Scientist: The target is a bacterial MSMEG_0570 family protein, possibly a single domain of it: MPEVDFRIRWPDGSEETCYSPSTAIRTYLSAGTSYPLRDFMDRSLAGLDLAAQRVEAKYGFRCTSADAQAARLTARAAEFSPEETIKCLSMT

The starting minibinder is: SHRDLVELLEKITKVLFKLASKKLKKKIQVVLNKVKKARKGGTVREAVRIARQARRLARKTKPKKRDPKDLNVMRLLVREITNTLNKLIALRNQ

Backbone model:
Amino acid sequence: MPEVDFRIRWPDGSEETCYSPSTAIRTYLSAGTSYPLRDFMDRSLAGLDLAAQRVEAKYGFRCTSADAQAARLTARAAEFSPEETIKCLSMT
Amino acid sequence: SHRDLVELLEKITKVLFKLASKKLKKKIQVVLNKVKKARKGGTVREAVRIARQARRLARKTKPKKRDPKDLNVMRLLVREITNTLNKLIALRNQ
Repeated sequence: MPEVDFRIRWPDGSEETCYSPSTAIRTYLSAGTSYPLRDFMDRSLAGLDLAAQRVEAKYGFRCTSADAQAARLTARAAEFSPEETIKCLSMT
Repeated sequence: SHRDLVELLEKITKVLFKLASKKLKKKIQVVLNKVKKARKGGTVREAVRIARQARRLARKTKPKKRDPKDLNVMRLLVREITNTLNKLIALRNQ
């Protein structure tokens, strides 16, 4: 199953590239869309969890890359208020 | 715990074995046997050495078919072994 990189811009203007091991994240996020941080976190964590579930179902191990990405997003999100805006810039 | 990481390494290495061409299967089997022994008992230092061997083999392994799906899985396996190795190194350094 194809991996997806998605690029985001945090409320302070900083950008980073995030990783998902499957296309599951495309169900939850759209390129070019801005979200309240609260909504973005709900969507991104659900999408990363689904991606990890798909890897486990197909290959028999829980994907640590998806969990690590979720943890990094969670740690970074704590730096901002939940109503601030984050943008998904691209998905490739 | 390092035992959980070794269990994960075993699962990843089994997938690597399934995907690998005939050329490298014997070498991957040797590493898999070492991982199975380490899961039953062993030091974190031994687990680090085995994980490095697994990573080297995964980087060299070409899937039997050059299907894009199999190439994507190979990249995932290399990423996951590398993550496991880094966690084991962190435990060794504690």

Colleague: Every structure and binding outcome here is a prediction drawn from a modelled interface, not a measurement.

Scientist: The first trial is N72S/R79K/T82S, in the binder's fourth helix. Asn72 grazes target Met1 and Pro2, Arg79 rests on target Tyr19 and Ser65, and Thr82 has no lasting contact. Are these swaps tolerated without loss of predicted affinity?

Colleague: Yes, and predicted affinity even improves, making this the current lead. Ser72 hydrogen-bonds to the target's Met1 and Glu3 backbone and Glu3 side chain, and lies against Pro2. Lys79 keeps only Tyr19, Ser82 stays out of contact, and binder Leu76 gains target Pro21. Serine's bonds may explain the gain, but the swaps came together.

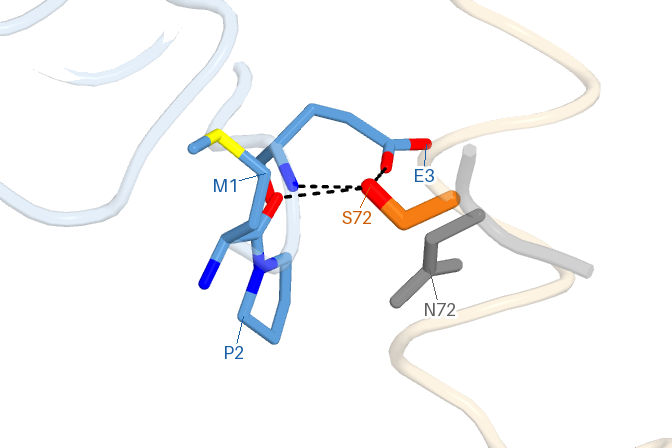
N72S beside target Met1, Pro2 and Glu3, with the old side chain gray, the new one orange and target residues blue. The close-ups each come from a single predicted structure, whose polar contacts are dashed; only those that persist from model to model count as bonds in the text.

Scientist: K79R restores arginine where the binder's lysine touches target Tyr19. Does this variant outperform the current lead in modelled binding?

Colleague: Yes, it is predicted to, and it becomes the current lead. Arg79 touches the same tyrosine, on a target strand, so the contacts don't explain the gain. Perhaps its flat guanidinium group suits the aromatic ring better.

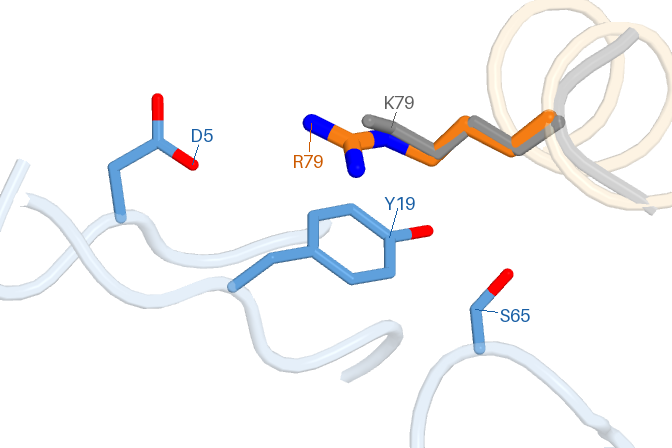
K79R with target Asp5, Tyr19 and Ser65.

Scientist: Binder Ser72 hydrogen-bonds to Met1 and Glu3 in the target's N-terminal loop. Does S72D make the binder bind better?

Colleague: No, it is predicted to bind far worse, so serine stays. Asp72 touches target Pro2 but loses the hydrogen bonds, and binder Leu76 leaves target Pro21. Charged aspartate cannot donate a hydrogen bond from its side chain, and nearby Glu3 probably repels it.

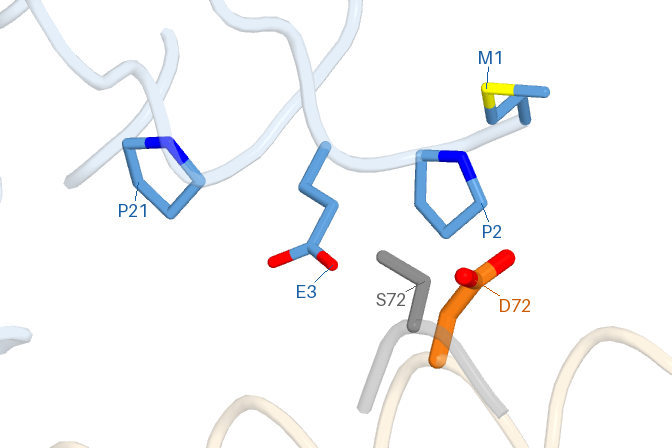
S72D with target Met1, Pro2, Glu3 and Pro21.

Scientist: R79I replaces the binder arginine lying against target Tyr19. Predict the consequence for target engagement.

Colleague: Much weaker engagement is expected, and the swap is dropped. Ile79 still meets Tyr19, and binder Arg75 gains packing against target Glu3 and Tyr19 and a salt bridge to Asp5. However, binder Asn83 loses its hydrogen bond to target Ser65. Hydrophobic contact with the tyrosine apparently cannot replace arginine.

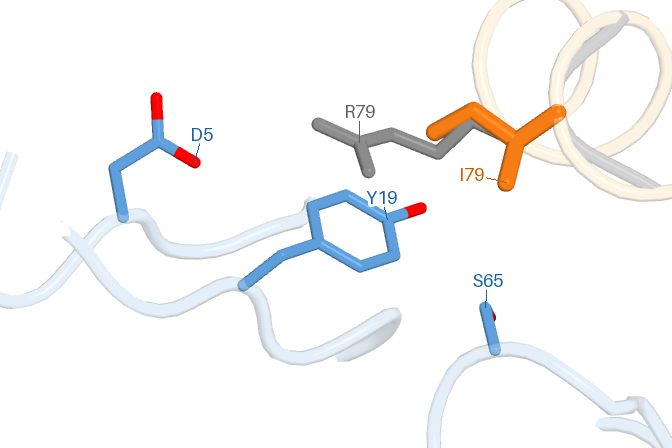
R79I with target Asp5, Tyr19 and Ser65.

Scientist: R79V puts valine in place of that same arginine on target Tyr19. Does it give better affinity than the current lead has?

Colleague: No, far poorer predicted affinity, so Arg79 remains. Val79 loses Tyr19 and only brushes target Ser65, while binder Asn83 again loses its bond to that serine. Valine is probably too short, and it also lacks arginine's flat, charged tip.

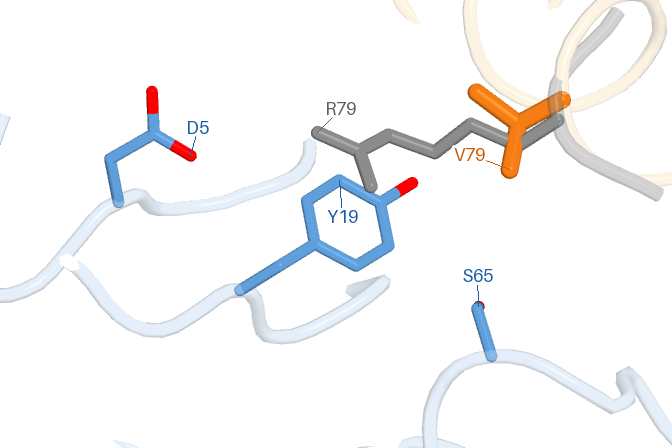
R79V with target Asp5, Tyr19 and Ser65.

Scientist: Leu76, in the binder's fourth helix, sits against target Pro21 and Val55. Tell me plainly whether L76V helps or harms binding.

Colleague: It harms predicted binding badly, and leucine stays. Val76 only skims target Glu3, Tyr19 and Pro21. Binder Ser72 loses its bond to the target's Met1 backbone, and binder Asn83 its bond to target Thr64. The shorter side chain likely leaves a hydrophobic patch underfilled.

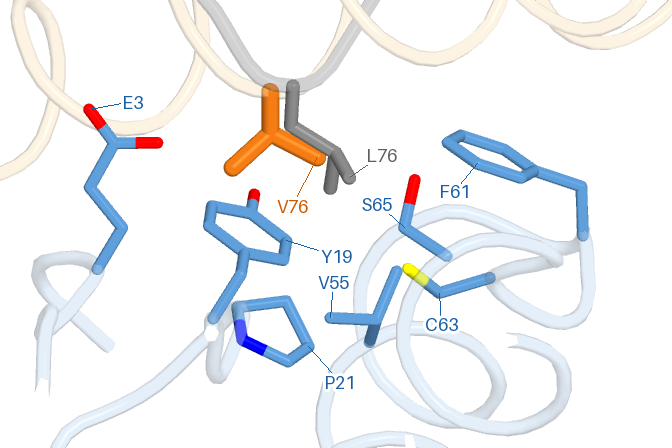
L76V with target Glu3, Tyr19, Pro21, Val55, Phe61, Cys63 and Ser65.

Scientist: S72T adds a methyl group to the binder serine that bonds to target Met1 and Glu3. Is it tolerated without loss of affinity?

Colleague: No, much of the predicted affinity is lost, so it is discarded. Thr72 rests against target Pro2 and Glu3 without those hydrogen bonds, and binder Leu76 loses target Pro21. The extra methyl may keep the hydroxyl from lining up with its partners.

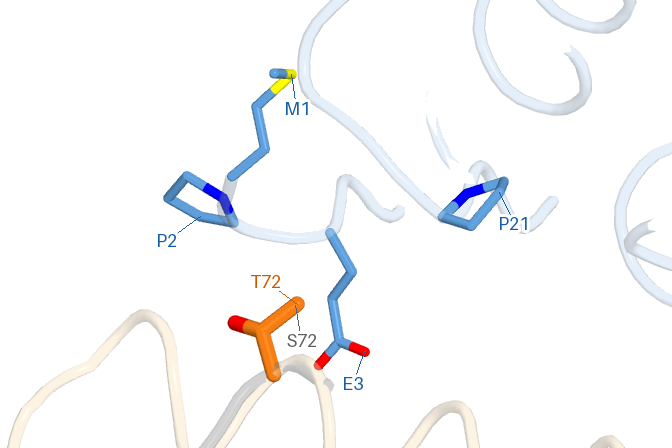
S72T with target Met1, Pro2, Glu3 and Pro21.

Scientist: Thr43 lies in a binder loop and has no consistent contact with the target. Does the T43S variant outperform the current lead?

Colleague: No, they are predicted to perform alike, and Thr43 is kept. Ser43 has no stable contact either, which is probably why the swap matters so little.

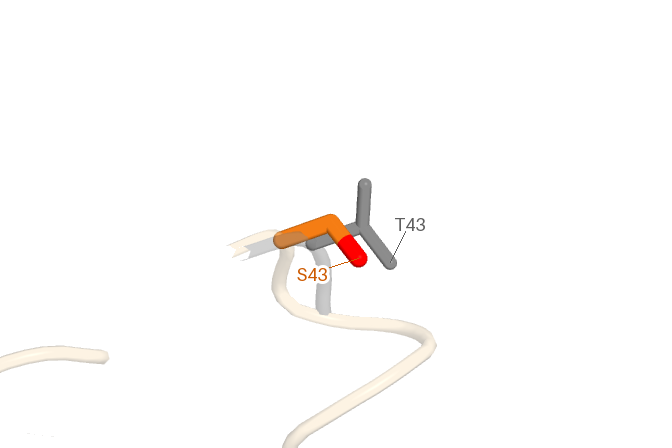
T43S, with no target residue near enough to draw.

Scientist: Next is K65I/K69D/S72N. Binder Lys65 is in a loop without a regular target partner, Lys69 in the fourth helix touches target Met1, and Ser72 bonds to target Met1 and Glu3. Does the combination bind better?

Colleague: No, modelled binding is far worse, and the set is rejected. Ile65 finds no partner. Asp69 touches Met1, bonds to its backbone and forms a salt bridge with target Lys58, while Asn72 retains only target Pro2. Binder Leu76 trades target Pro21 for Phe61, and binder Arg79 gains target Ser65. Losing serine's bonds is a plausible cause, though this trial cannot separate the swaps.

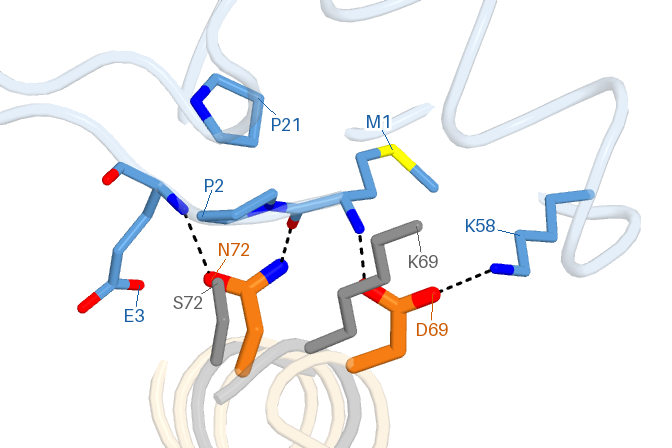
S72N and K69D with target Met1, Pro2, Glu3, Pro21 and Lys58.

Scientist: Now K69D comes alone, replacing the binder lysine that touches target Met1. What do you predict for target engagement?

Colleague: Probably stronger engagement, and this prediction makes it the current lead. Asp69 keeps Met1, forms a salt bridge with target Lys58 and makes a backbone hydrogen bond to target Tyr59. Binder Asp70 also bonds to Tyr59, and binder Leu19 packs against it. Meanwhile, binder Leu8 and Lys11 leave target Phe61, and Ser72 loses its Met1 bond. An acid likely suits the positive charge on this target helix, which points to S72N or K65I as the trouble in the previous trial.

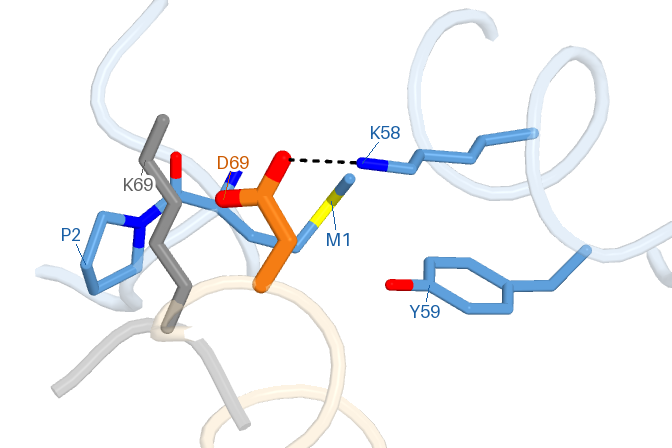
K69D with target Met1, Pro2, Lys58 and Tyr59.

Scientist: Pro68, early in the binder's fourth helix, just grazes target Pro2. Does P68Q give better affinity than the current lead has?

Colleague: No, about equal predicted affinity, so proline stays. Gln68 also grazes Pro2, and binder Val73 loses contact with target Met1. The position seems too peripheral for this swap to matter.

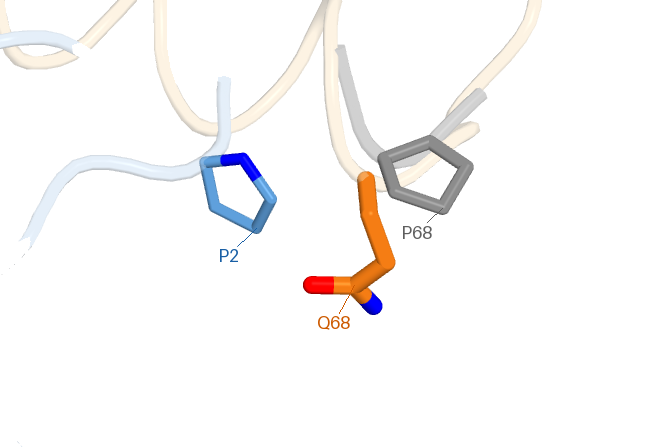
P68Q with target Pro2.

Scientist: V73T/L76R/R79D changes the middle of that helix. In the current lead, Val73 touches target Met1 and Tyr59, Leu76 nestles among target Tyr19, Pro21, Val55, Phe61 and Cys63, and Arg79 meets Tyr19. Does this help or harm binding?

Colleague: It harms predicted binding severely and is not kept. The binder cannot be placed reliably on the target, so there are no new contacts to describe. Putting charge into a hydrophobic patch, making position 73 polar and reversing the charge at 79 could each contribute.

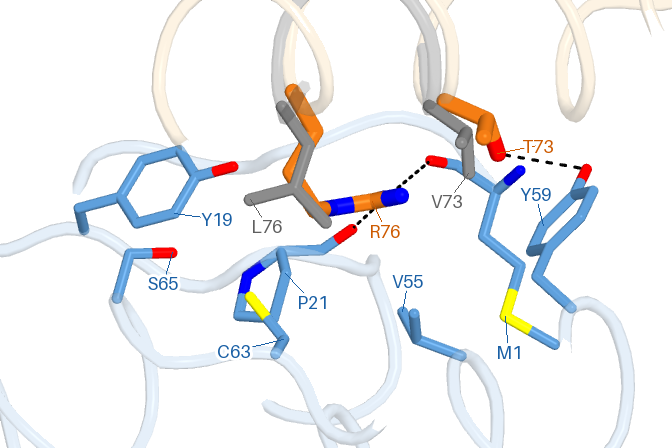
L76R and V73T with target Met1, Tyr19, Pro21, Val55, Tyr59, Cys63 and Ser65.

Scientist: S72D is now tried with Asp69 in place. Binder Ser72 touches target Met1 and Pro2 and bonds to the backbone and side chain of Glu3. Is the swap tolerated here?

Colleague: No, predicted affinity falls steeply, and Ser72 remains. Asp72 holds only Pro2. Binder Asp69 loses Met1 and its bond to target Tyr59, and binder Leu19 also leaves Tyr59, although binder Lys11 regains target Phe61. Losing the serine's bonds seems to unsettle neighbouring contacts too.

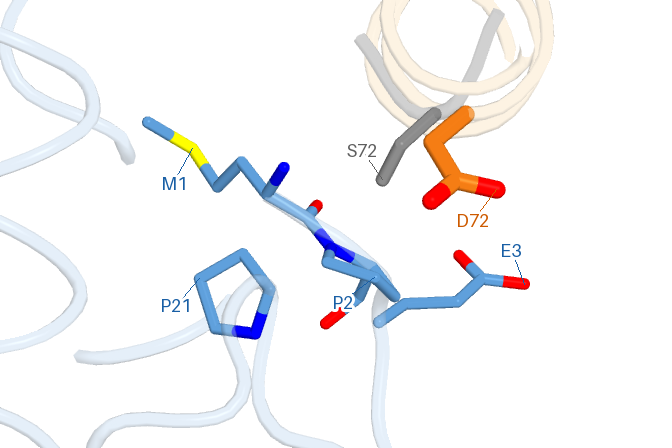
S72D with target Met1, Pro2, Glu3 and Pro21.

Scientist: Binder Val15, in the first helix, touches target Phe61. Ser72 bonds to target Glu3, and Val73 touches target Met1 and Tyr59. Does V15H/S72H/V73I outperform the current lead?

Colleague: No, it is predicted to underperform by a wide margin, so the lead stands. His15 keeps Phe61, and Ile73 meets Tyr59 and Phe61. His72 touches target Pro2 and Tyr59 and bonds to Glu3, Tyr59 and the Pro21 backbone. Binder Arg75 gains Met1 as Asp69 loses it, while binder Leu19 loses Tyr59 and Asp70 its backbone bond there. The bulkier side chains may displace useful contacts, but no single swap can be blamed.

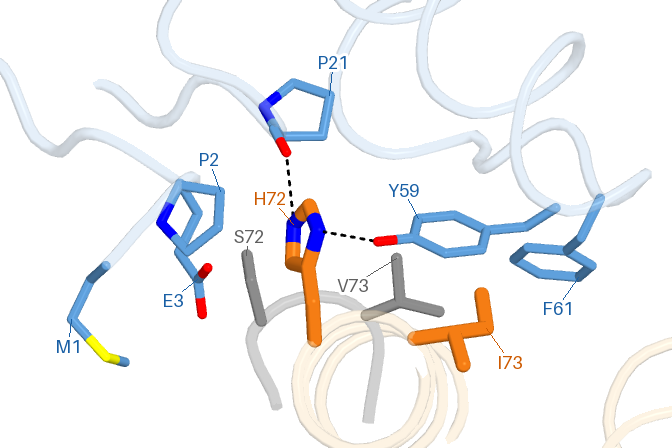
S72H and V73I with target Met1, Pro2, Glu3, Pro21, Tyr59 and Phe61.

Scientist: Glu80, in the binder's fourth helix, lies against target Phe61, Cys63 and Thr64 and bonds to the backbones and side chains of Thr64 and Ser65. Does E80D make it bind better?

Colleague: Yes, predicted binding goes up, and this becomes the current lead. Asp80 gives up Phe61 but keeps the other contacts, hydrogen bonds included. Binder Asn83 gains a bond to Thr64, while binder Ser72 leaves target Met1. The shorter acid may hold the same network with less flexibility and let Asn83 settle closer.

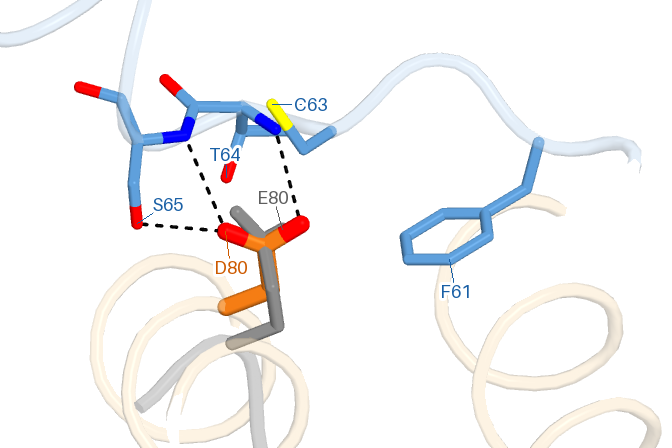
E80D with target Phe61, Cys63, Thr64 and Ser65.

Scientist: L76V is now tried alongside Asp80, with binder Leu76 touching target Tyr19, Pro21, Val55, Phe61 and Cys63. Predict the consequence for engagement.

Colleague: Far weaker engagement is expected, so Leu76 is retained. Val76 keeps Pro21, Phe61 and Cys63 but misses Tyr19 and Val55. Binder Asn83 loses its bond to target Thor64, and binder Val73 shifts from target Met1 to Phe61. A new salt bridge from binder Asp67 to target Lys58 and packing of binder Arg75 against target Glu3 don't compensate. Leucine's reach again seems to matter.

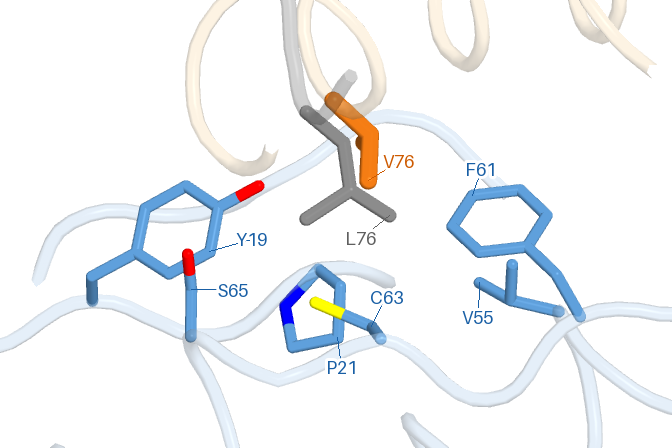
L76V with target Tyr19, Pro21, Val55, Phe61, Cys63 and Ser65.

Scientist: D80A replaces the binder aspartate that touches target Cys63 and bonds to Thr64 and Ser65. Plainly, does it help or harm?

Colleague: It harms predicted binding greatly, and Asp80 stays. No dependable bound arrangement emerges. Alanine's side chain cannot accept hydrogen bonds, so the swap probably removes an anchor.

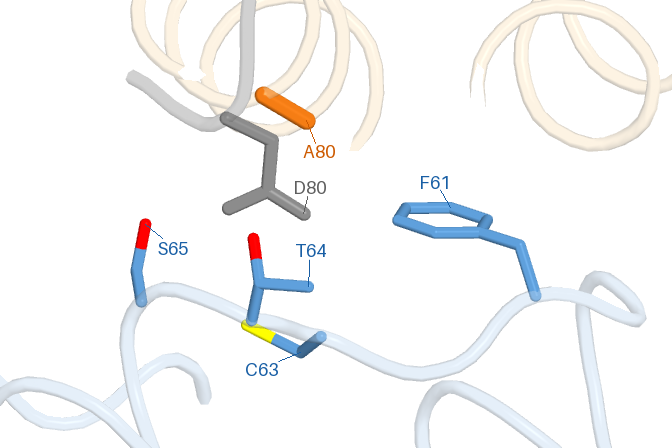
D80A with target Phe61, Cys63, Thr64 and Ser65.

Scientist: Which design is best overall?

Colleague: The one carrying K69D/N72S/E80D/T82S, which has a confidently modelled interface and is predicted to bind far better than the start. Its sequence is: SHRDLVELLEKITKVLFKLASKKLKKKIQVVLNKVKKARKGGTVREAVRIARQARRLARKTKPKKRDPDDLSVMRLLVRDISNTLNKLIALRNQ

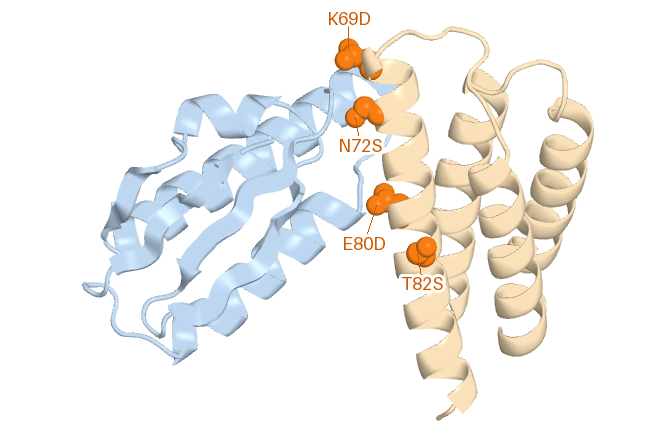
The whole final complex, with the target pale blue, the binder pale orange and side chains that differ from the start as orange spheres.

Scientist: What does this target want from a binder?

Colleague: The predictions favor an interface carried by the binder's fourth helix. At its centre, Leu76 spans the hydrophobic patch around target Pro21, Val55 and Phe61. To one side, a small Ser72 bonds to target Glu3, and Asp69 pairs with target Lys58. To the other, Arg79 lies against target Tyr19, and an acid at 80, preferably aspartate, joins Asn83 in bonding to target Thr64 and Ser65. Binder Val15, Leu19, Val73 and Leu77 add hydrophobic cover for target Tyr59 and Phe61, though none is tested alone, and Ser82 may be just a passenger.

The predictions argue against acidic or bulkier residues at 72, shortening Leu76 to valine, replacing Arg79 with lysine or a branched hydrophobic residue, and removing the acid at 80.